A minibinder against ribosome maturation factor RimM

The target is RimM from Anaeromyxobacter sp.: MARIRLGKVVRAVGLKGHLGVAGSEGALATVRRIALRREGEPEPPLQEVLEARPQGRLWAVRIEGVSDRTSAEAWVGAEVLALREDLPEAGEARHYWADLEGLPVVTVAGAAIGTVTGLYETGGVDVLVVTTEEGGEKLVPLAPYVEVDVAGRRVVVDPPEGLLD

The starting design is a 90-residue minibinder: MNDEEMKRLYRALKRMKERASDSHKLLKDLIELLESKDVDVEIIPLGEPGESLIKAKPKNPEDSDKIYAIEVDEMPSGSLDIEIKLAKRR

Folding the sequences together gives this model.
């Protein structure tokens, strides 16, 4: 729960230990530490990112302890994880889909609105798709009147007039 | 509006921004253009004075899984900082 999947190692890049990571959507540009998890392995240690740069559709990432191609090849297929706390601060209104999917959405008064079933990631203000019990969909921007309580496993909304109509 | 039409309009909106010299006129023109299309336009405050989000989605949600999101921030100078996004649902 404290760790967010950033992508997957799909090949070694070059001779100096770079890992070719797919699926990151840019988070690798800023993250300081990642963990590499193979299927069935327990929680792996965090390792320092020494270099991360775009390479085609991949990120070429070099980490502490992986310094040649043979070592990098051993990691092909591994998932790339990061601590949520090492990613952009929640105070910037940024949330990861893994944290949001399936959360109940309530008003500040406690009235149920629905469940988070989708997300539009705009690169700015993200927009939640909330499916109501009746099956309709409401679009709720992640604005200051929306509190994502990850620890409490819910989204709390103090809706402005007309938001939920 | 289907995906192709939404992408074509998105490029037109971006071109309008690139060519604009007056941010208030740009915002008015963007809203007018969007309102002329088969989309539902909603303007929502983002909680801080001068900050708002314009959402525009297809009137028929089966036509596309995309929305336009236009973020508007009023700068201290009085001009508007406008960002135009086309977002796909996850």
């Amino acid at each position: 729960m404290a760790r967010i999947r950033l992508g997957k190692v799909v090949r070694a890049v070059g001779l100096k230990g770079h890992l070719g990571v797919a699926g990151s959507e840019g988070a690798l540009a800023t993250v300081r530490r990642i963990a590499l998890r193979r299927e069935g392995e327990p929680e792996p240690p965090l390792q320092e990112v020494l270099e991360a740069r775009p390479q085609g559709r991949l990120w070429a990432v070099r980490i502490e302890g992986v310094s040649d191609r043979t070592s990098a090849e051993a990691w092909v297929g591994a998932e790339v994880l990061a601590l949520r706390e090492d990613l952009p601060e929640a105070g910037e209104a940024r949330h990861y889909w893994a944290d949001l999917e399936g959360l109940p959405v309530v008003t500040v008064a406690g009235a149920a609105i629905g469940t988070v079933t989708g997300l539009y990631e705009t690169g700015g203000v993200d927009v939640l798709v909330v499916t109501t019990e009746e099956g309709g969909e409401k679009l709720v921007p992640l604005a200051p009147y929306v509190e994502v309580d990850v620890a409490g496993r819910r989204v709390v909304v103090d809706p402005p007039e007309g938001l939920l109509d | 509006m289907n995906d192709e039409e939404m992408k074509r309009l998105y490029r037109a909106l971006k071109r309008m921004k690139e060519r604009a010299s007056d941010s208030h006129k740009l915002l008015k023109d963007l809203i007018e253009l969007l309102e002329s299309k088969d989309v539902d336009v909603e303007i929502i405050p983002l909680g801080e004075p001068g900050e708002s989000l314009i959402k525009a989605k297809p009137k028929n949600p089966e036509d596309s899984d995309k929305i336009y999101a236009i973020e508007v921030d009023e700068m201290p100078s009085g001009s508007l900082d406008i960002e135009i996004k086309l977002a796909k649902r996850r």

The site on the target includes the strand from Thr117 to Tyr120, the loop from Glu121 to Val125, and further strand residues Val127, Val129, Glu137, Leu139 and Pro141. Trp97 contributes from a helix, and Tyr145, Pro160 and Leu163 from loops. Every structure and binding outcome here is computed, and nothing has been measured.

Each step mutates the best design so far, called the parent. The first parent is the starting design, which cannot be placed on the target with confidence.

Step 1. Ile44Lys/Lys57Arg seems to enhance predicted affinity. The binder now takes a defined pose, with its Lys44 resting against target Leu163 and hydrogen-bonding to the backbone of Gly162 and Leu163. Binder Arg57 lies across target Tyr120 and Leu139 and forms a salt bridge with Glu137. Long, positively charged side chains plausibly suit this mix of hydrophobic surface and oxygen atoms, though neither mutation can be credited alone. Both carry forward.

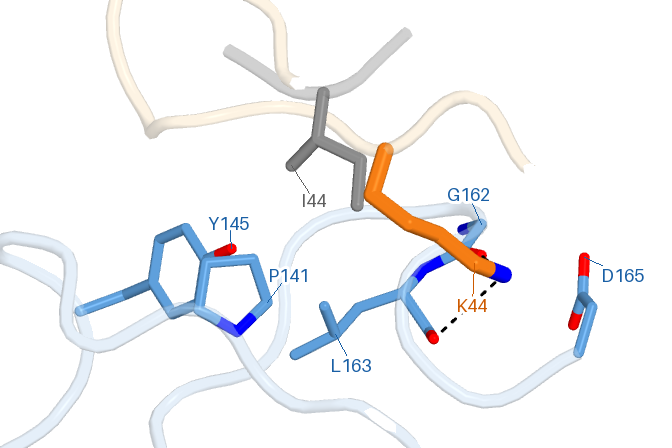
Ile44Lys, with the old side chain gray, the new one orange, and target residues including Gly162 and Leu163 blue. The close-ups each come from a single predicted structure, whose polar contacts are dashed; the discussion ignores those that don't recur across predictions.

Step 2. According to the prediction, Ile67Val/Arg90Tyr makes the binder worse at holding the target. In the parent, Ile67 contacts target Tyr120, while Arg90 lies against target Trp97, pairs its backbone with that of Leu119 and forms a salt bridge with Glu121. Valine has less reach and tyrosine lacks the charge, so either could explain why the pose becomes uncertain. The parent stays.

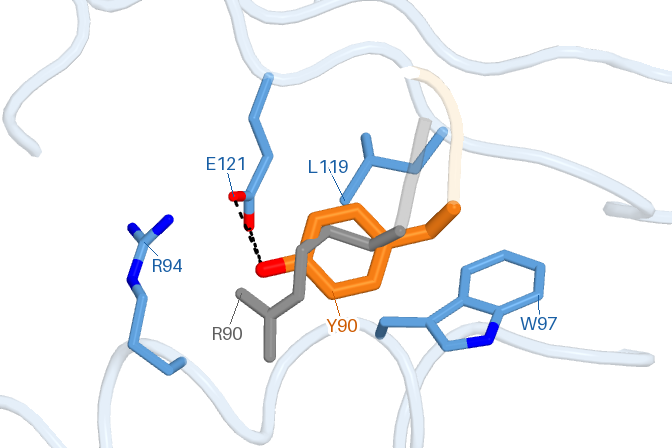
Arg90Tyr with target Arg94, Trp97, Leu119 and Glu121, the parent overlaid on the new pose.

Step 3. Set against the parent, the Arg89His/Arg90Met variant is predicted to bind far more weakly. Binder Arg89 normally hydrogen-bonds to the backbone of target Thr117, contacts Tyr120 and Val129, and pairs with Glu137. The variant has no reliable placement, perhaps because its tail no longer complements target Glu121 and Glu137, and it is dropped.

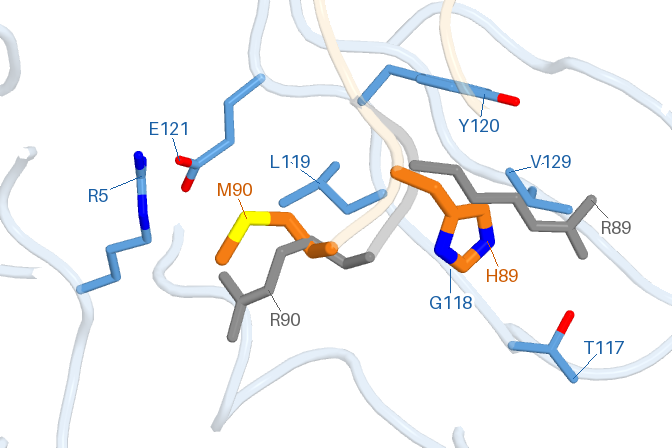
Arg89His/Arg90Met in overlay, with target residues including Thr117 through Glu121.

Step 4. Lys85Tyr appears to be about neutral in the computed comparison. On the binder's fourth strand, tyrosine extends lysine's contact with target Thr122 to Gly123 and Gly124. Elsewhere, contacts appear with the target's Gly56 and Arg57, while binder Lys44 and Pro45 lose their hydrogen bonds to the target. Gains and losses may cancel, and the parent is retained.

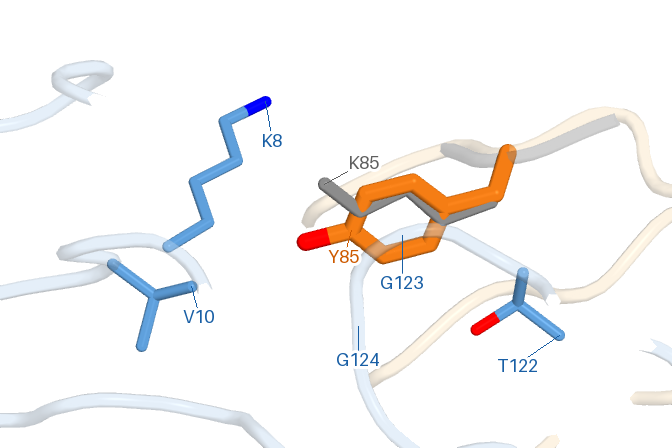
Lys85Tyr in overlay, with target residues including Thr122, Gly123 and Gly124.

Step 5. Swap in Asp65Leu and the design ends up a weaker predicted binder, without a dependable pose. Asp65 sits in a binder loop and only grazes target Tyr120, so its contacts do not explain the loss. Aspartate stays.

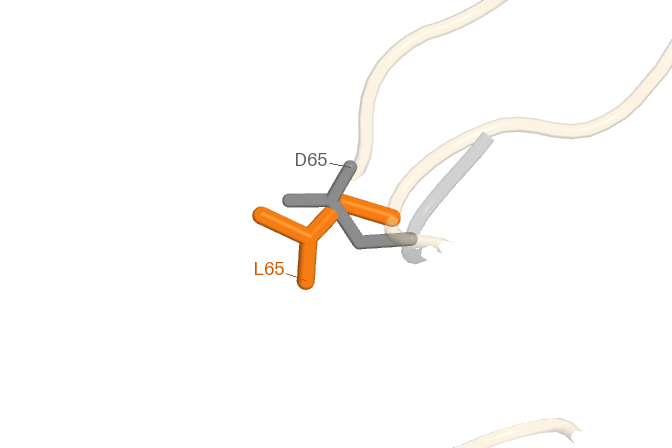
Asp65Leu, with the parent overlaid on the new pose.

Step 6. Ala87Gln/Arg90Ile pushes predicted binding sharply downward, leaving the pose unresolved. Binder Ala87 fits against target Thr122, where glutamine may be too large, and isoleucine cannot reproduce the salt bridge from Arg90 to target Glu121. The effects cannot be separated, and neither mutation is kept.

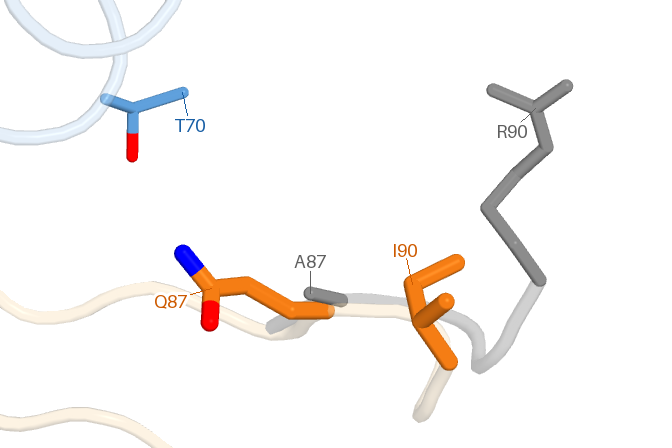
Ala87Gln/Arg90Ile in overlay, with target Thr70.

Step 7. Ile67Tyr/Lys85Leu seems to diminish modelled affinity greatly. The parent's Ile67 and Lys85 touch target Tyr120 and Thr122 respectively, whereas the variant has no convincing placement. A bulky ring at binder position 67 could crowd target Tyr120, but the leucine may also contribute. The parent stands.

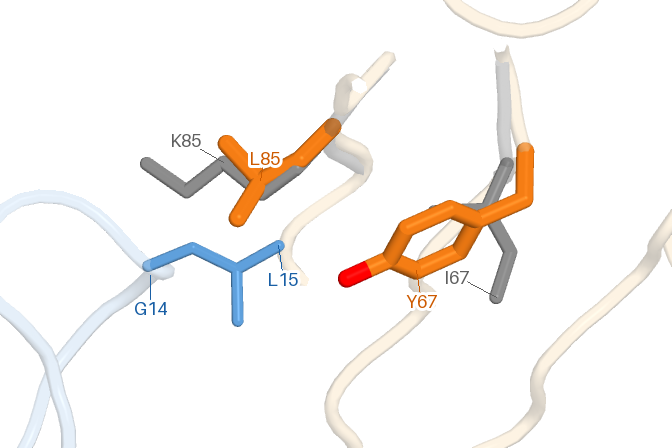
Ile67Tyr/Lys85Leu in overlay, with target Gly14 and Leu15.

Step 8. The prediction is that Arg57Leu/Glu71Ile makes the binder much worse at holding the target. Binder Arg57 supplies a salt bridge to target Glu137, and binder Glu71 lies against target Gly124 and Val125, hydrogen-bonding to the latter's backbone. Hydrocarbon side chains can make neither polar interaction, which may be why no clear pose survives. Both mutations are discarded.

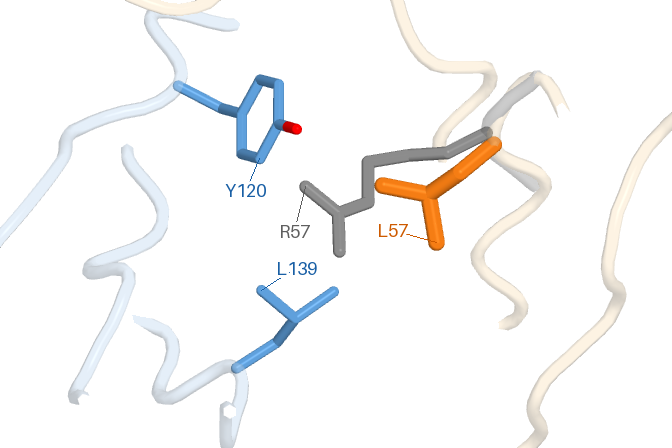
Arg57Leu in overlay, with target Tyr120 and Leu139.

Step 9. Compared with the parent, the Lys44Ser/Pro45Val variant is predicted to bind far more tightly. On the binder's first strand, Ser44 touches target Pro141, giving up lysine's hydrogen bonds to Gly162 and Leu163. Binder Val45 keeps proline's backbone hydrogen bond to target Tyr145 and its contact with Pro160. Binder Arg57 and Glu71 also lose packing against target Tyr120 and Val125 respectively, so the contacts offer little explanation for the gain. This variant becomes the parent.

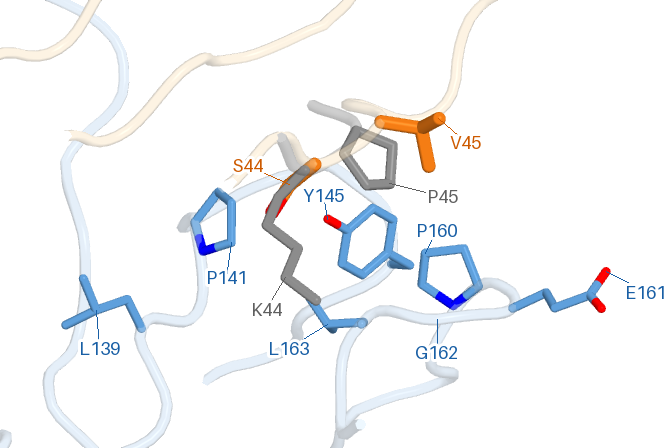
Lys44Ser/Pro45Val, with target residues including Pro141, Tyr145, Pro160 and Leu163.

Step 10. In the calculation, Lys88Arg appears to compromise binding severely. Either side chain only brushes target Leu119, Tyr120 and Glu121. New contacts elsewhere, with target Val13, Gln55 and Val125, suggest a shifted fit but do not account for the penalty. Lysine stays.

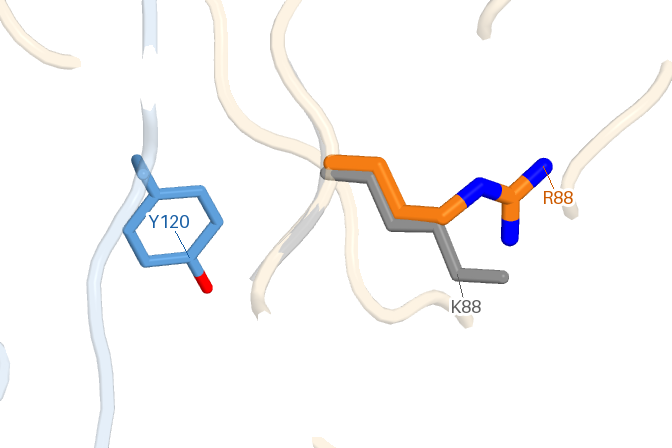
Lys88Arg in overlay, with target Tyr120.

Step 11. Put in Arg89Thr and the expected result is a much weaker binder, with no settled pose. This mutation isolates binder position 89. Short, uncharged threonine probably cannot span target Tyr120 and Val129, and it cannot form the salt bridge with Glu137. Arginine is retained.

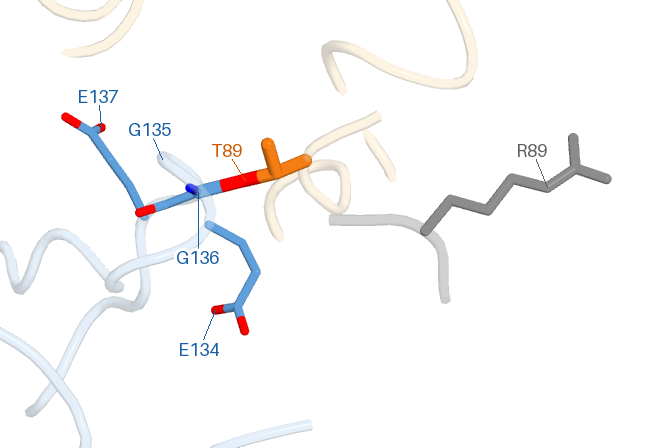
Arg89Thr in overlay, with target Glu134 through Glu137.

Step 12. Ser44Tyr drives computed binding steeply downward. The parent's serine sits against target Pro141, where a rigid aromatic ring may not fit, and the variant cannot be placed reliably. The parent is unchanged.

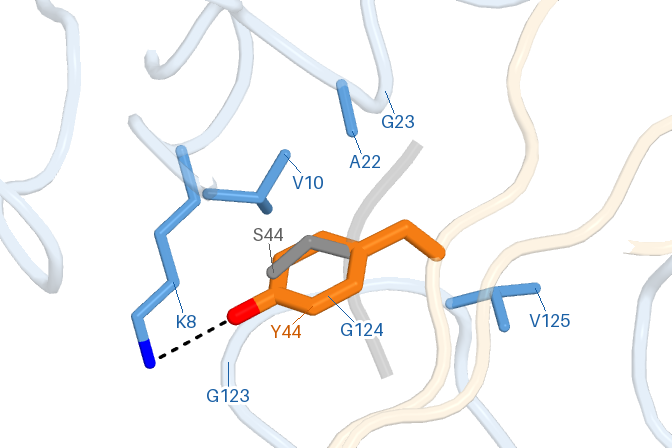
Ser44Tyr in overlay, with target residues including Lys8, Val10 and Gly123 through Val125.

Step 13. Val45Pro seems to enhance predicted affinity. The restored proline keeps the contacts with target Tyr145 and Pro160, and binder Glu71 again nestles against target Val125. Proline may help by stiffening the backbone, and it carries forward. The design now differs from the step 1 variant only by Ser44, which points to serine as the source of the gain in step 9.

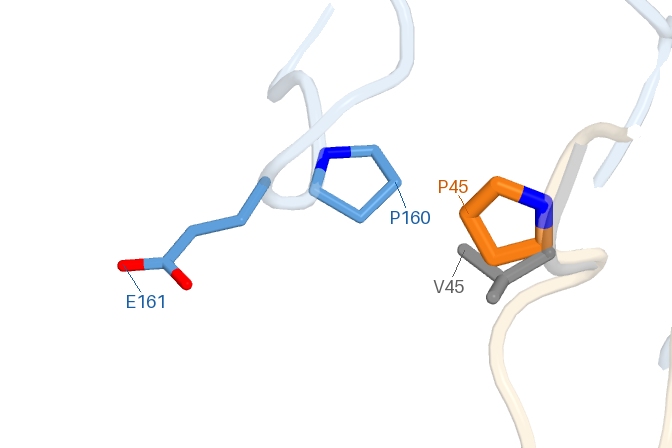
Val45Pro in overlay, with target Pro160 and Glu161.

Step 14. According to the prediction, Lys55Leu/Lys85Tyr makes the binder better at holding the target. On the binder's second strand, Leu55 gives up lysine's hydrogen bond to the backbone of target Leu139 but covers both Leu139 and Val127, a good hydrophobic match. Binder Tyr85 again reaches beyond target Thr122 to Gly123 and Gly124. Its neutrality in step 4 suggests that leucine matters more, although that parent was different. Both are kept.

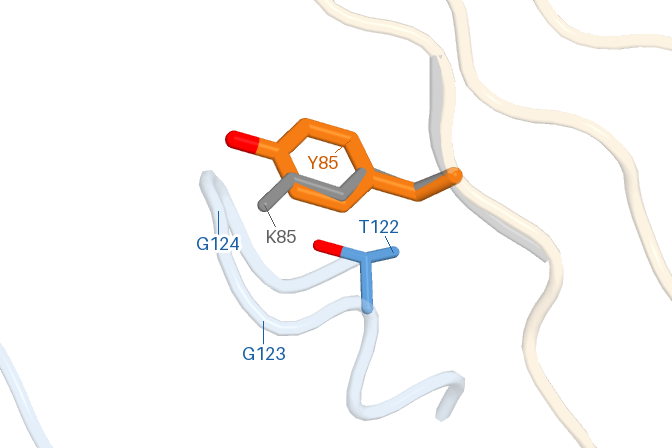
Lys85Tyr in overlay, with target Thr122, Gly123 and Gly124.

Step 15. Next to the parent, the Ser44Lys variant is predicted to bind slightly more tightly. Lysine keeps the contact with target Pro141, adds Leu139, and hydrogen-bonds to the backbone of Leu139 and Leu163, while binder Glu42 loses touch with Leu139. Why does lysine now edge out serine, reversing their earlier order? Possibly the removal of binder Lys55 frees the backbone of target Leu139 for it. Lys44 carries forward.

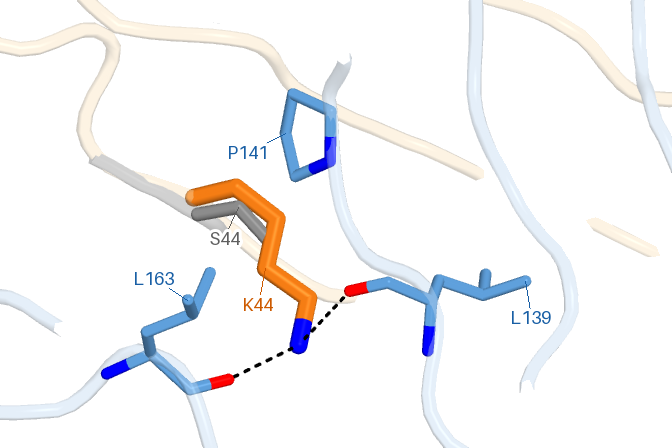
Ser44Lys, with target Leu139, Pro141 and Leu163.

Step 16. As modelled, Arg89Lys appears to be roughly neutral. Lysine loses the hydrogen bond to target Thr117 and gains contact with Gly118, while preserving the packing against Tyr120 and Val129 and the salt bridge with Glu137. Together with step 11, this suggests that length and positive charge are what count here. The parent keeps Arg89.

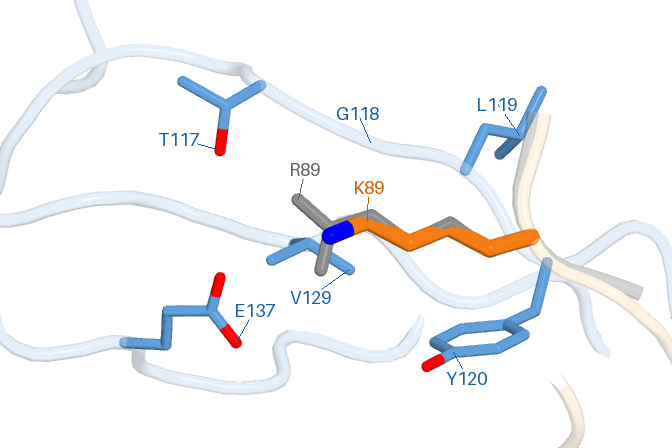
Arg89Lys, with target Thr117 through Tyr120, Val129 and Glu137.

The best design is the step 15 variant, which carries Ile44Lys/Lys55Leu/Lys57Arg/Lys85Tyr and is predicted to bind far better than the start: MNDEEMKRLYRALKRMKERASDSHKLLKDLIELLESKDVDVEIKPLGEPGESLILARPKNPEDSDKIYAIEVDEMPSGSLDIEIYLAKRR

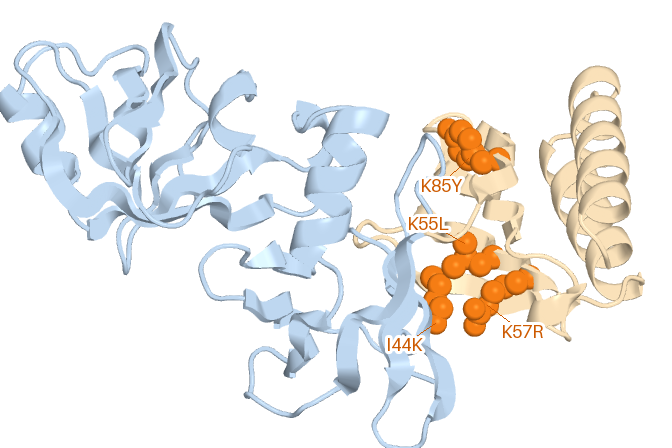
The final complex, with the target pale blue, the binder pale orange and side chains that differ from the start as orange spheres.

Against this target, the predictions favor a binder sheet that combines hydrophobic packing with long, positively charged side chains. Binder Leu46, Leu53 and Leu55 cover target Val125, Val127, Leu139 and Pro141. Binder Arg57 and either arginine or lysine at 89 pair with target Glu137, while binder Arg90 pairs with target Glu121. Along the target's Thr122 to Val125 loop, the binder offers small Ala69 and Ala87, hydrogen-bonding Glu71 and the flat ring of Tyr85. Proline is preferred to valine at binder position 45, and position 44 takes serine or lysine depending on the rest of the design.

The predictions disfavor tyrosine at binder position 44 and threonine at 89. Every variant replacing binder Arg57, Ile67, Glu71, Ala87 or Arg90 also fares worse, although none of these is changed alone. Asp65Leu and Lys88Arg are best avoided too: a residue that makes little contact with the target is not necessarily free to change.